# Mutations at the interface of a nanobody and a Vibrio chemotaxis protein

The target was a Vibrio chemotaxis protein, possibly a single domain of it: MKIEGLILDKSDITAEVKKRFVTEQMFMVGKVNLITTNPTQTITFHVSEELWSDGRGAESLLSLVGQRTTFDLEFKQFNYCDKEGHHLEITGFHLFKLPSVSPMKS

The starting nanobody, numbered sequentially like the target, was: QVQLVESGGGLVQPGRSLRLSCAASGYTLSDEFIAWYRQAPGKQRELVASINNKDDTAYADSVKGRFTISRDNGKNTVYLQMNSLKPEDTAVYYCNVVLRNYWGQGTQVTVSS

The two are predicted to dock like this:
């Protein structure tokens, strides 16, 4: 599902620590507050460990702050342990892939 | 220009302590989500400890009770206090500003008899 929206501020991109069920290893996921267009509303989408990629996903999303962007989102249920080991079920929007960004030449 | 510099690593005997420092220049660490990772030779990098913008902390089970992450905003520095060190803690330790993908060069910690 493609949703056009705006990440309003850097504070609308957050990270959360989760644990794997079996190994109990810690990993990071992301959470983004998005202001959609047509209609205007606020939604939250989740960013998997794979797309978060030890902060590279956050850097990509930060580059989009203040820019209207089309996000490729998937509505699904996802299961984690929180950092205390409590089982969580999260149903909602998940990022399917990072949006395309123009790389800066170094 | 942003730089993160880890320091405080070294060679120590099992059971001893080290305090790692992550100092930033060109960037303010207060209210930032900071993580310590480590990577042993031939292993994938693992998340060891983190402190978020509200000073809420998380620790890997292998270090919980032995390691403490903290920050000193007056010195623009984040610390990892490592107590009761074990040979399994041998790794290069990196600090990271999670939401900006800023990484230090790493500091070696070796725990050996």
């Amino acid at each position: 599902m493609k949703i056009e929206g705006l990440i309003l501020d850097k504070s609308d991109i957050t990270a959360e620590v989760k644990k794997r069920f079996v190994t109990e290893q810690m990993f990071m996921v992301g959470k983004v507050n998005l202001i959609t267009t047509n209609p205007t509303q606020t939604i939250t989408f989740h960013v998997s460990e794979e797309l978060w990629s030890d902060g590279r996903g956050a850097e990509s999303l930060l580059s989009l702050v203040g820019q209207r962007t089309t996000f490729d989102l998937e509505f699904k249920q996802f299961n984690y342990c929180d950092k205390e080991g409590h089982h969580l079920e999260i149903t909602g929007f998940h990022l399917f892939k990072l949006p395309s960004v123009s790389p800066m030449k170094s | 220009q942003v730089q993160l510099v880890e320091s405080g690593g070294g060679l120590v005997q099992p059971g001893r302590s080290l305090r790692l420092s992550c100092a930033a220049s060109g960037y303010t660490l207060s209210d930032e989500f900071i993580a310590w990772y480590r990577q042993a030779p031939g292993k994938q990098r693992e998340l060891v400890a983190s402190i978020n913008n509200k000073d809420d902390t998380a620790y890997a089970d292998s270090v919980k009770g032995r390691f403490t992450i903290s920050r000193d905003n007056g010195k623009n520095t984040v610390y990892l206090q490592m107590n009761s060190l074990k040979p399994e803690d041998t790794a290069v330790y990196y600090c990271n500003v999670v939401l900006r993908n800023y990484w230090g060069q790493g500091t070696q910690v070796t725990v050996s008899s």

All structures and effects below were computed by a predictive model and may differ from real binding.

## The target's strands and the region around D54

The first mutant was F33W/N101S. In the starting design, which served as the reference, F33 of CDR1 packed on target A15 and M28, and N101 of CDR3 on target G55. The pair was predicted to diminish binding. W33 retained only A15, while S101 merely grazed target G55, R56 and E59. Either the larger ring or the shorter polar side chain may have fitted poorly.

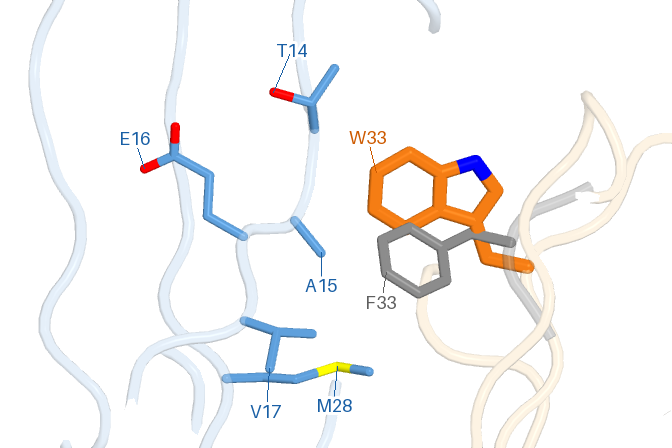
F33W beside target A15, V17 and M28, with the old side chain gray, the new one orange and target residues blue. The close-ups each come from a single predicted structure, whose polar contacts are dashed; the description keeps to bonds found in a majority of the models.

Y59F removed the hydroxyl from a CDR2 tyrosine that lay at the fringe of target K19 and M26. Predicted binding was essentially unchanged, and the reference stayed. F59 made the same faint contacts, suggesting that the hydroxyl contributed little.

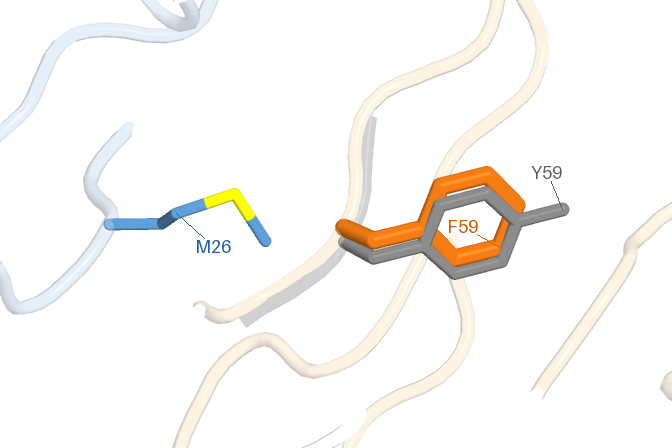
Y59F near target M26.

N96R placed a long cation at a CDR3 position with no stable target contact. The model predicted diminished binding. R96 formed a salt bridge and a backbone hydrogen bond with target D54, which binder Y37 also hydrogen-bonded, but binder N101 left target G55. Since framework R45 already paired with D54, a second arginine may have added more crowding than attraction.

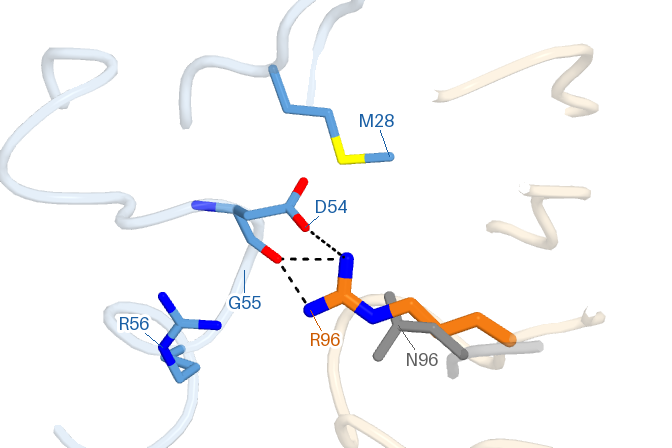
N96R with target M28, D54, G55 and R56.

## CDR2 and target K83

S50T/D56T altered two CDR2 residues: S50 lightly touched target V17 and M28, and D56 formed a salt bridge with target K83. Binding was predicted to diminish. T50 packed on V17, but framework L47 lost that contact; T56 engaged nothing steadily, and the backbone hydrogen bond between binder T57 and K83 disappeared. The lost charge pair and the displaced packing were both plausible costs.

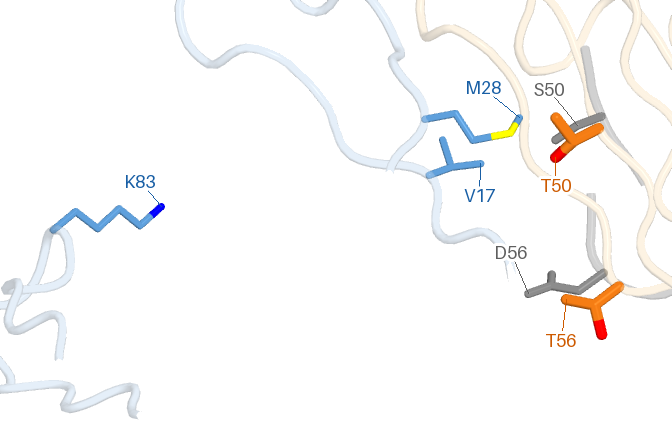
S50T/D56T with target V17, M28 and K83.

E32L/D56N neutralized two acids, CDR1 E32 at the edge of target K10 and D56 opposite target K83. This mutant was also expected to diminish binding. L32 had no lasting contact, and N56 only brushed K83. Asparagine preserves the shape of aspartate, so charge may have mattered, although E32L could have shared the cost.

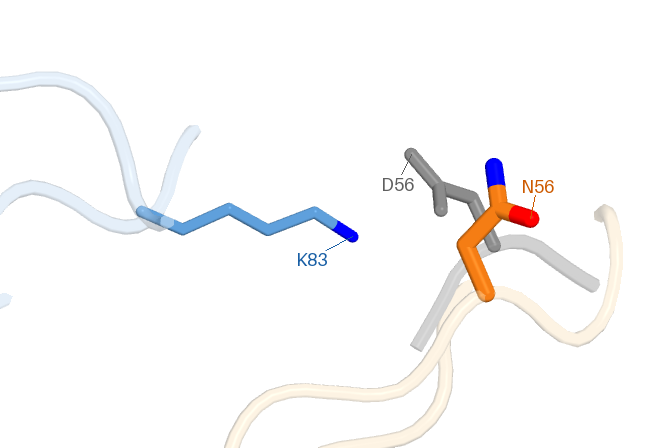
D56N beside target K83.

T57E added an acid to CDR2 where the threonine had a backbone hydrogen bond with target K83. It made no appreciable difference to predicted binding and was not retained. E57 kept the bond without gaining a salt bridge, consistent with a side chain directed away from the target.

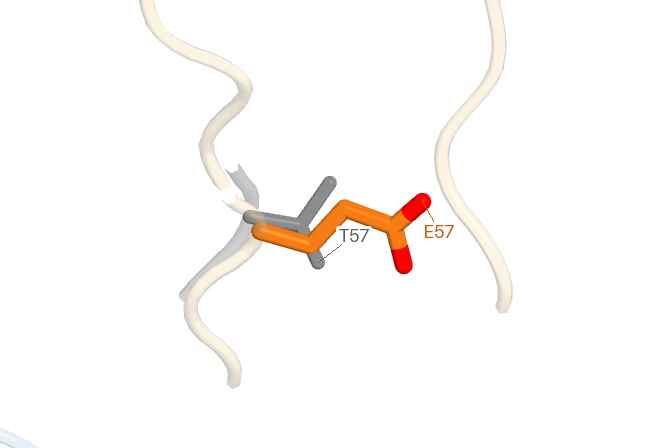
T57E, with no target residue close enough to be drawn.

## Hydrophobic surfaces around target M28 and W52

V98W/L99W enlarged two CDR3 residues. V98 had packed on target M28 and W52, and L99 on target I13, T14 and W52. The prediction was for sharply diminished binding. Yet those contacts persisted, W98 added a backbone hydrogen bond with W52, W99 reached target A58 and L62, and binder N53 hydrogen-bonded to T14. The contacts did not explain the loss; two adjacent indoles may have been difficult to accommodate.

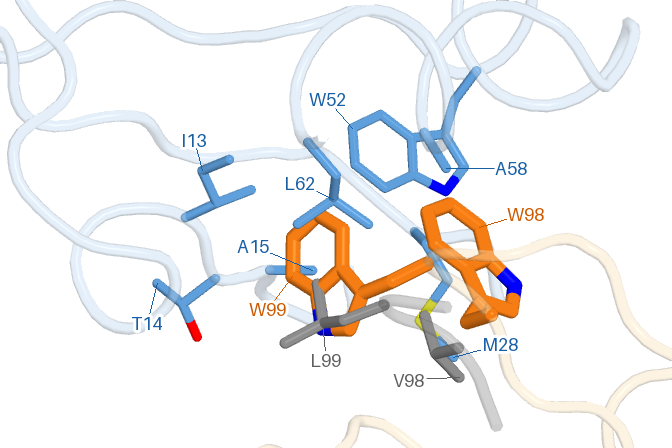
V98W/L99W among target I13, T14, M28, W52, A58 and L62.

D56W/Y59F combined replacement of the acid paired with target K83 and removal of the hydroxyl near target K19 and M26. Together they were predicted to diminish binding. W56 found no steady partner, while F59 remained peripheral. Because Y59F alone had been neutral, exchanging the salt-bridging aspartate for tryptophan was the likely cause.

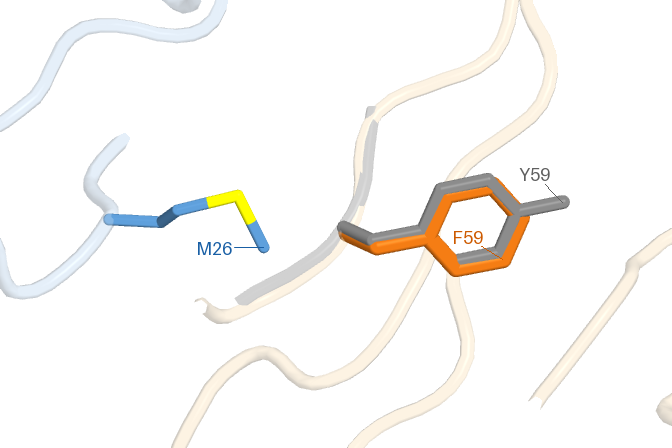
Y59F beside target M26.

In F33W/Y59K, the residues replaced were the phenylalanine on target A15 and M28 and the tyrosine skirting target K19 and M26. Diminished binding was again predicted. W33 held only A15, K59 grazed M26, and binder L99 lost target T14. Both F33W mutants thus fared poorly, hinting at an ill-fitting indole, but neither isolated it.

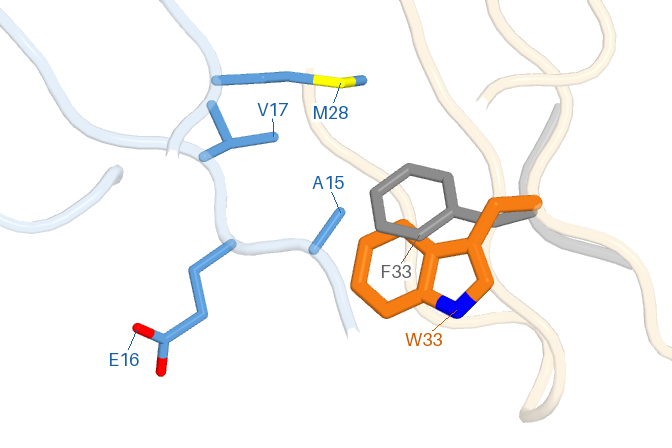
F33W with target A15, E16, V17 and M28.

T57V exchanged a hydroxyl for a methyl at the residue sharing a backbone hydrogen bond with target K83. Modelled binding stayed about level, and the reference was kept. V57 only skimmed K83, so neither the threonine side chain nor that bond appeared essential.

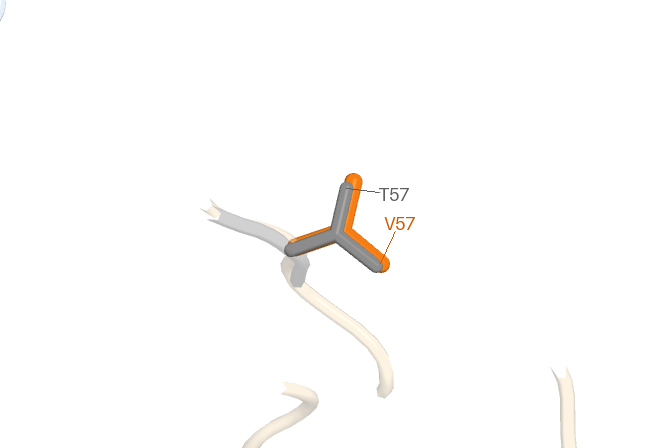
T57V, shown without target residues because none lay near enough.

A58V/V98G enlarged a CDR2 alanine resting on target V17 and K83 and removed the valine side chain from target M28 and W52. The combination was predicted to diminish binding. V58 packed on V17 and target M26 but left K83, and G98 made only glancing contacts. Binder L99 gained target A58, whereas binder T57 and N101 lost their partners. A gap at 98 or crowding at 58 could have been responsible.

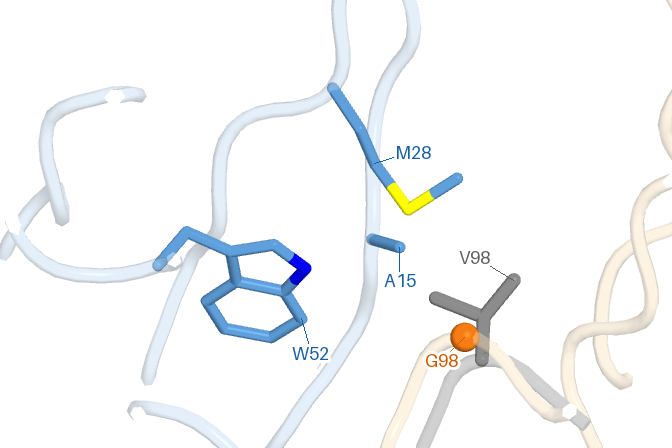
V98G with target A15, M28 and W52.

## The CDR loops against the target's helices and strands

N101K lengthened and charged the CDR3 residue lying on target G55. For this mutant the model expected diminished binding. K101 moved to pack on target E59 without forming a salt bridge. As with serine earlier, the close fit on G55 was gone, suggesting that asparagine had a suitable length.

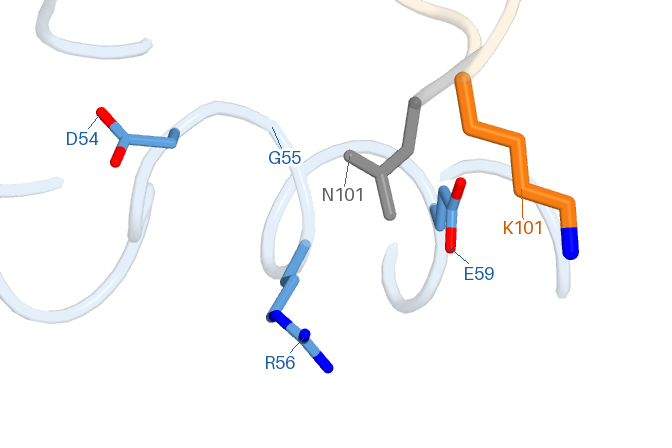
N101K with target D54, G55, R56 and E59.

F33L/D56Q replaced the ring on target A15 and M28 and the acid facing target K83. It too was predicted to diminish binding. L33 preserved both packing partners, but Q56 made no stable contact and binder L99 lost target T14. The missing salt bridge offered a likely explanation, in line with the other D56 mutants, though F33L was not tested separately.

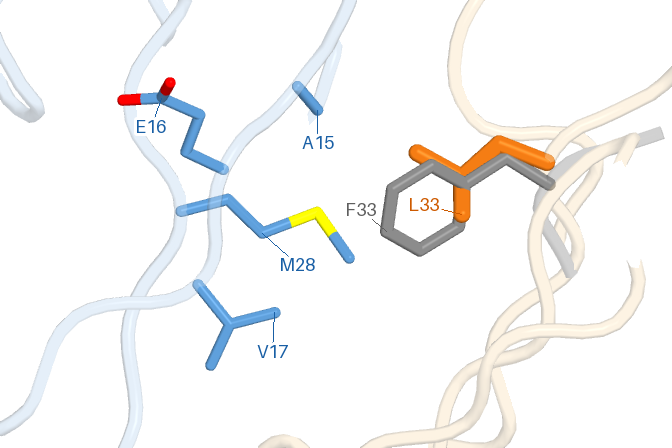
F33L beside target A15, V17 and M28.

L99I shifted the branch point of the CDR3 leucine that packed on target I13, T14 and W52. This mutation was predicted to boost binding, and the mutant became the reference. I99 kept T14 and W52 and exchanged I13 for target L62. A β-branched side chain of the same size probably fitted better between the target's strand and helix.

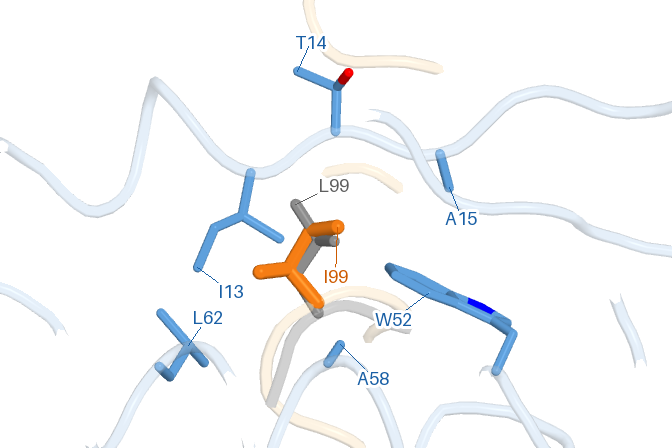
L99I among target I13, T14, W52, A58 and L62.

A58E introduced an acid in place of the alanine against target V17 and K83. Relative to the new reference, binding was predicted to diminish. E58 packed on V17 but did not pair with K83, and binder T57 lost its hydrogen bond there. Valine had also lost the K83 contact, so this site seemed to suit a small residue.

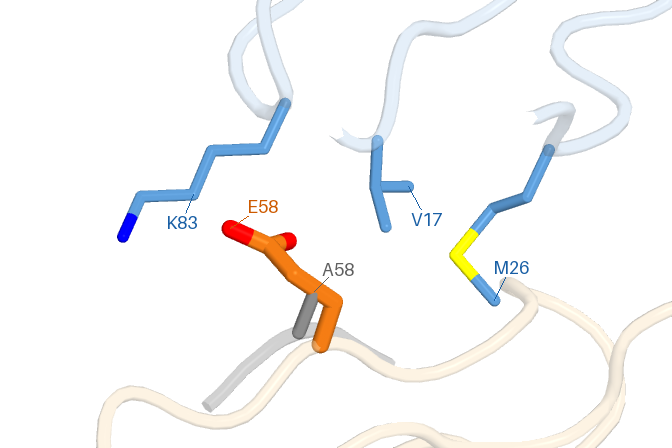
A58E with target V17, M26 and K83.

Y59E/R100N changed the tyrosine grazing target M26 and a CDR3 arginine that now lay close to the like-charged target K10. A boost in binding was predicted, and both mutations joined L99I in the reference. E59 of the binder remained marginal, while N100 hydrogen-bonded to K10, which also gained a hydrogen bond from binder Y27 and packing from I99. Relief of repulsion was the likeliest reason, although the mutations were not separated.

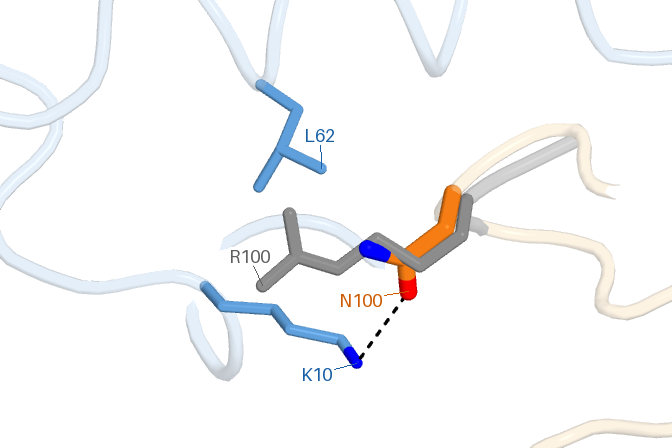
R100N with target K10 and L62.

A35I enlarged a CDR1 alanine that only just reached target M28. Predicted binding was greatly diminished. I35 packed on M28 and binder F33 gained target V17, but framework L47 lost V17 and the salt bridge from binder D56 to target K83 broke. The added bulk apparently disturbed its neighbours' seating on the strands.

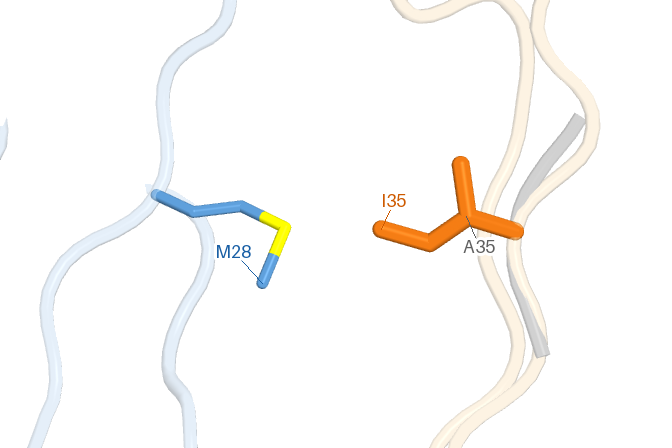
A35I against target M28.

V98Y/N100W put aromatic rings in place of the valine on target M28 and W52 and the asparagine bonded to target K10. The mutant was predicted to diminish binding severely. No reliable binding arrangement emerged, so its contacts could not be interpreted. Like V98W/L99W, it suggested that CDR3 tolerated paired large rings poorly.

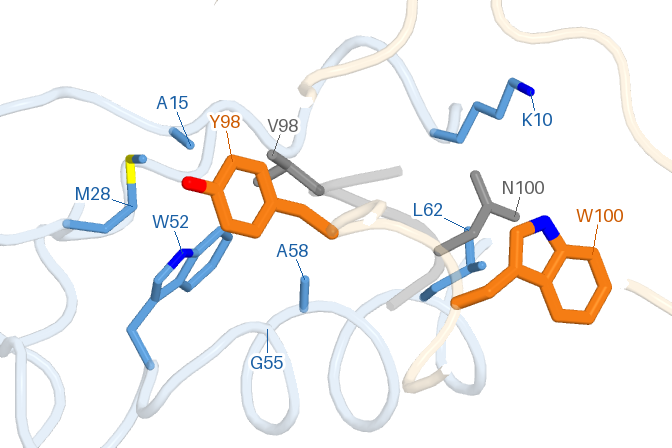
V98Y/N100W with target K10, M28, W52 and L62.

F33Q/N53R replaced the phenylalanine on target A15 and M28 and a CDR2 asparagine without a steady partner. The pair was predicted to boost binding and was carried forward. Q33 packed on target T14 and A15 and hydrogen-bonded to the A15 backbone. R53 bonded to the backbone of target K10 and I13 and to T14, and packed on target S11, while binder V98 lost target W52. Long polar side chains probably satisfied exposed backbone groups here, though neither mutation could be credited alone.

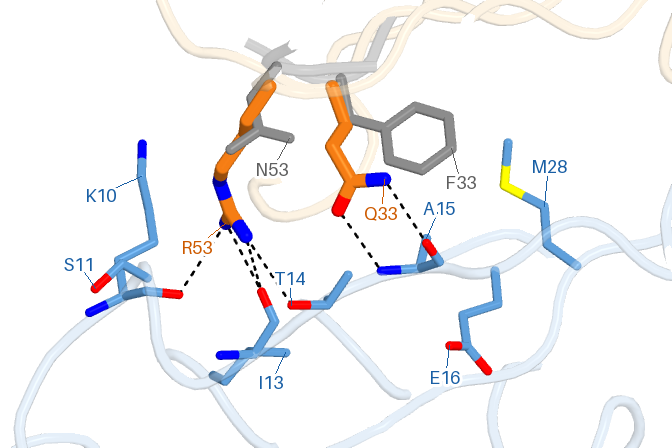
F33Q/N53R with target K10, S11, I13, T14, A15 and M28.

## What the target asks of a binder

The best design, F33Q/N53R/Y59E/L99I/R100N, was predicted to bind far better than the start, with a confidently modelled interface: QVQLVESGGGLVQPGRSLRLSCAASGYTLSDEQIAWYRQAPGKQRELVASINRKDDTAEADSVKGRFTISRDNGKNTVYLQMNSLKPEDTAVYYCNVVINNYWGQGTQVTVSS

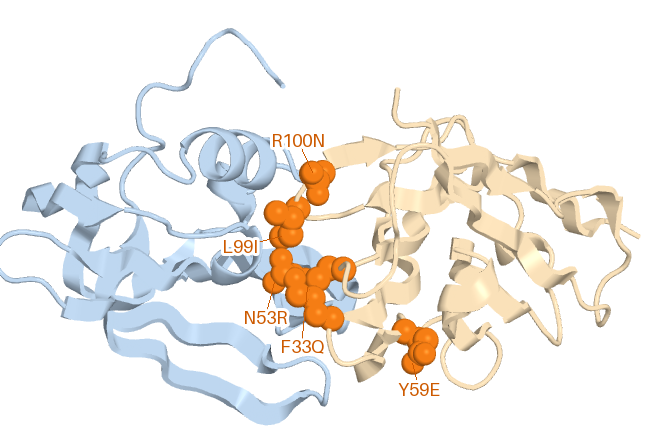
The whole final complex, with the target pale blue, the binder pale orange and side chains differing from the start as orange spheres.

The predictions favored a compact hydrophobic centre: binder L47 on target V17, M26, F27 and M28, V98 on M28, and I99 against I13, T14, W52 and L62. Small residues were preferred at binder positions 35 and 58.

Around this centre they favored matched polar groups. Binder Q33 and R53 bonded to the target backbone between K10 and A15, while Y27, E32 and a neutral N100 surrounded target K10. Binder N101 lay on target G55 and hydrogen-bonded to target E59, and framework R45 and D61 paired with target D54 and K19. Binder D56 seemed worth keeping, since every mutant lacking it fared worse, although its salt bridge to K83 was not among the final contacts. Binder positions 57 and 59 appeared tolerant.

The predictions disfavored paired aromatic rings in CDR3, added bulk at 35, a second arginine at target D54, lysine at 101 and, probably, a positive charge beside target K10. Additional contacts were often of no benefit when they displaced existing ones.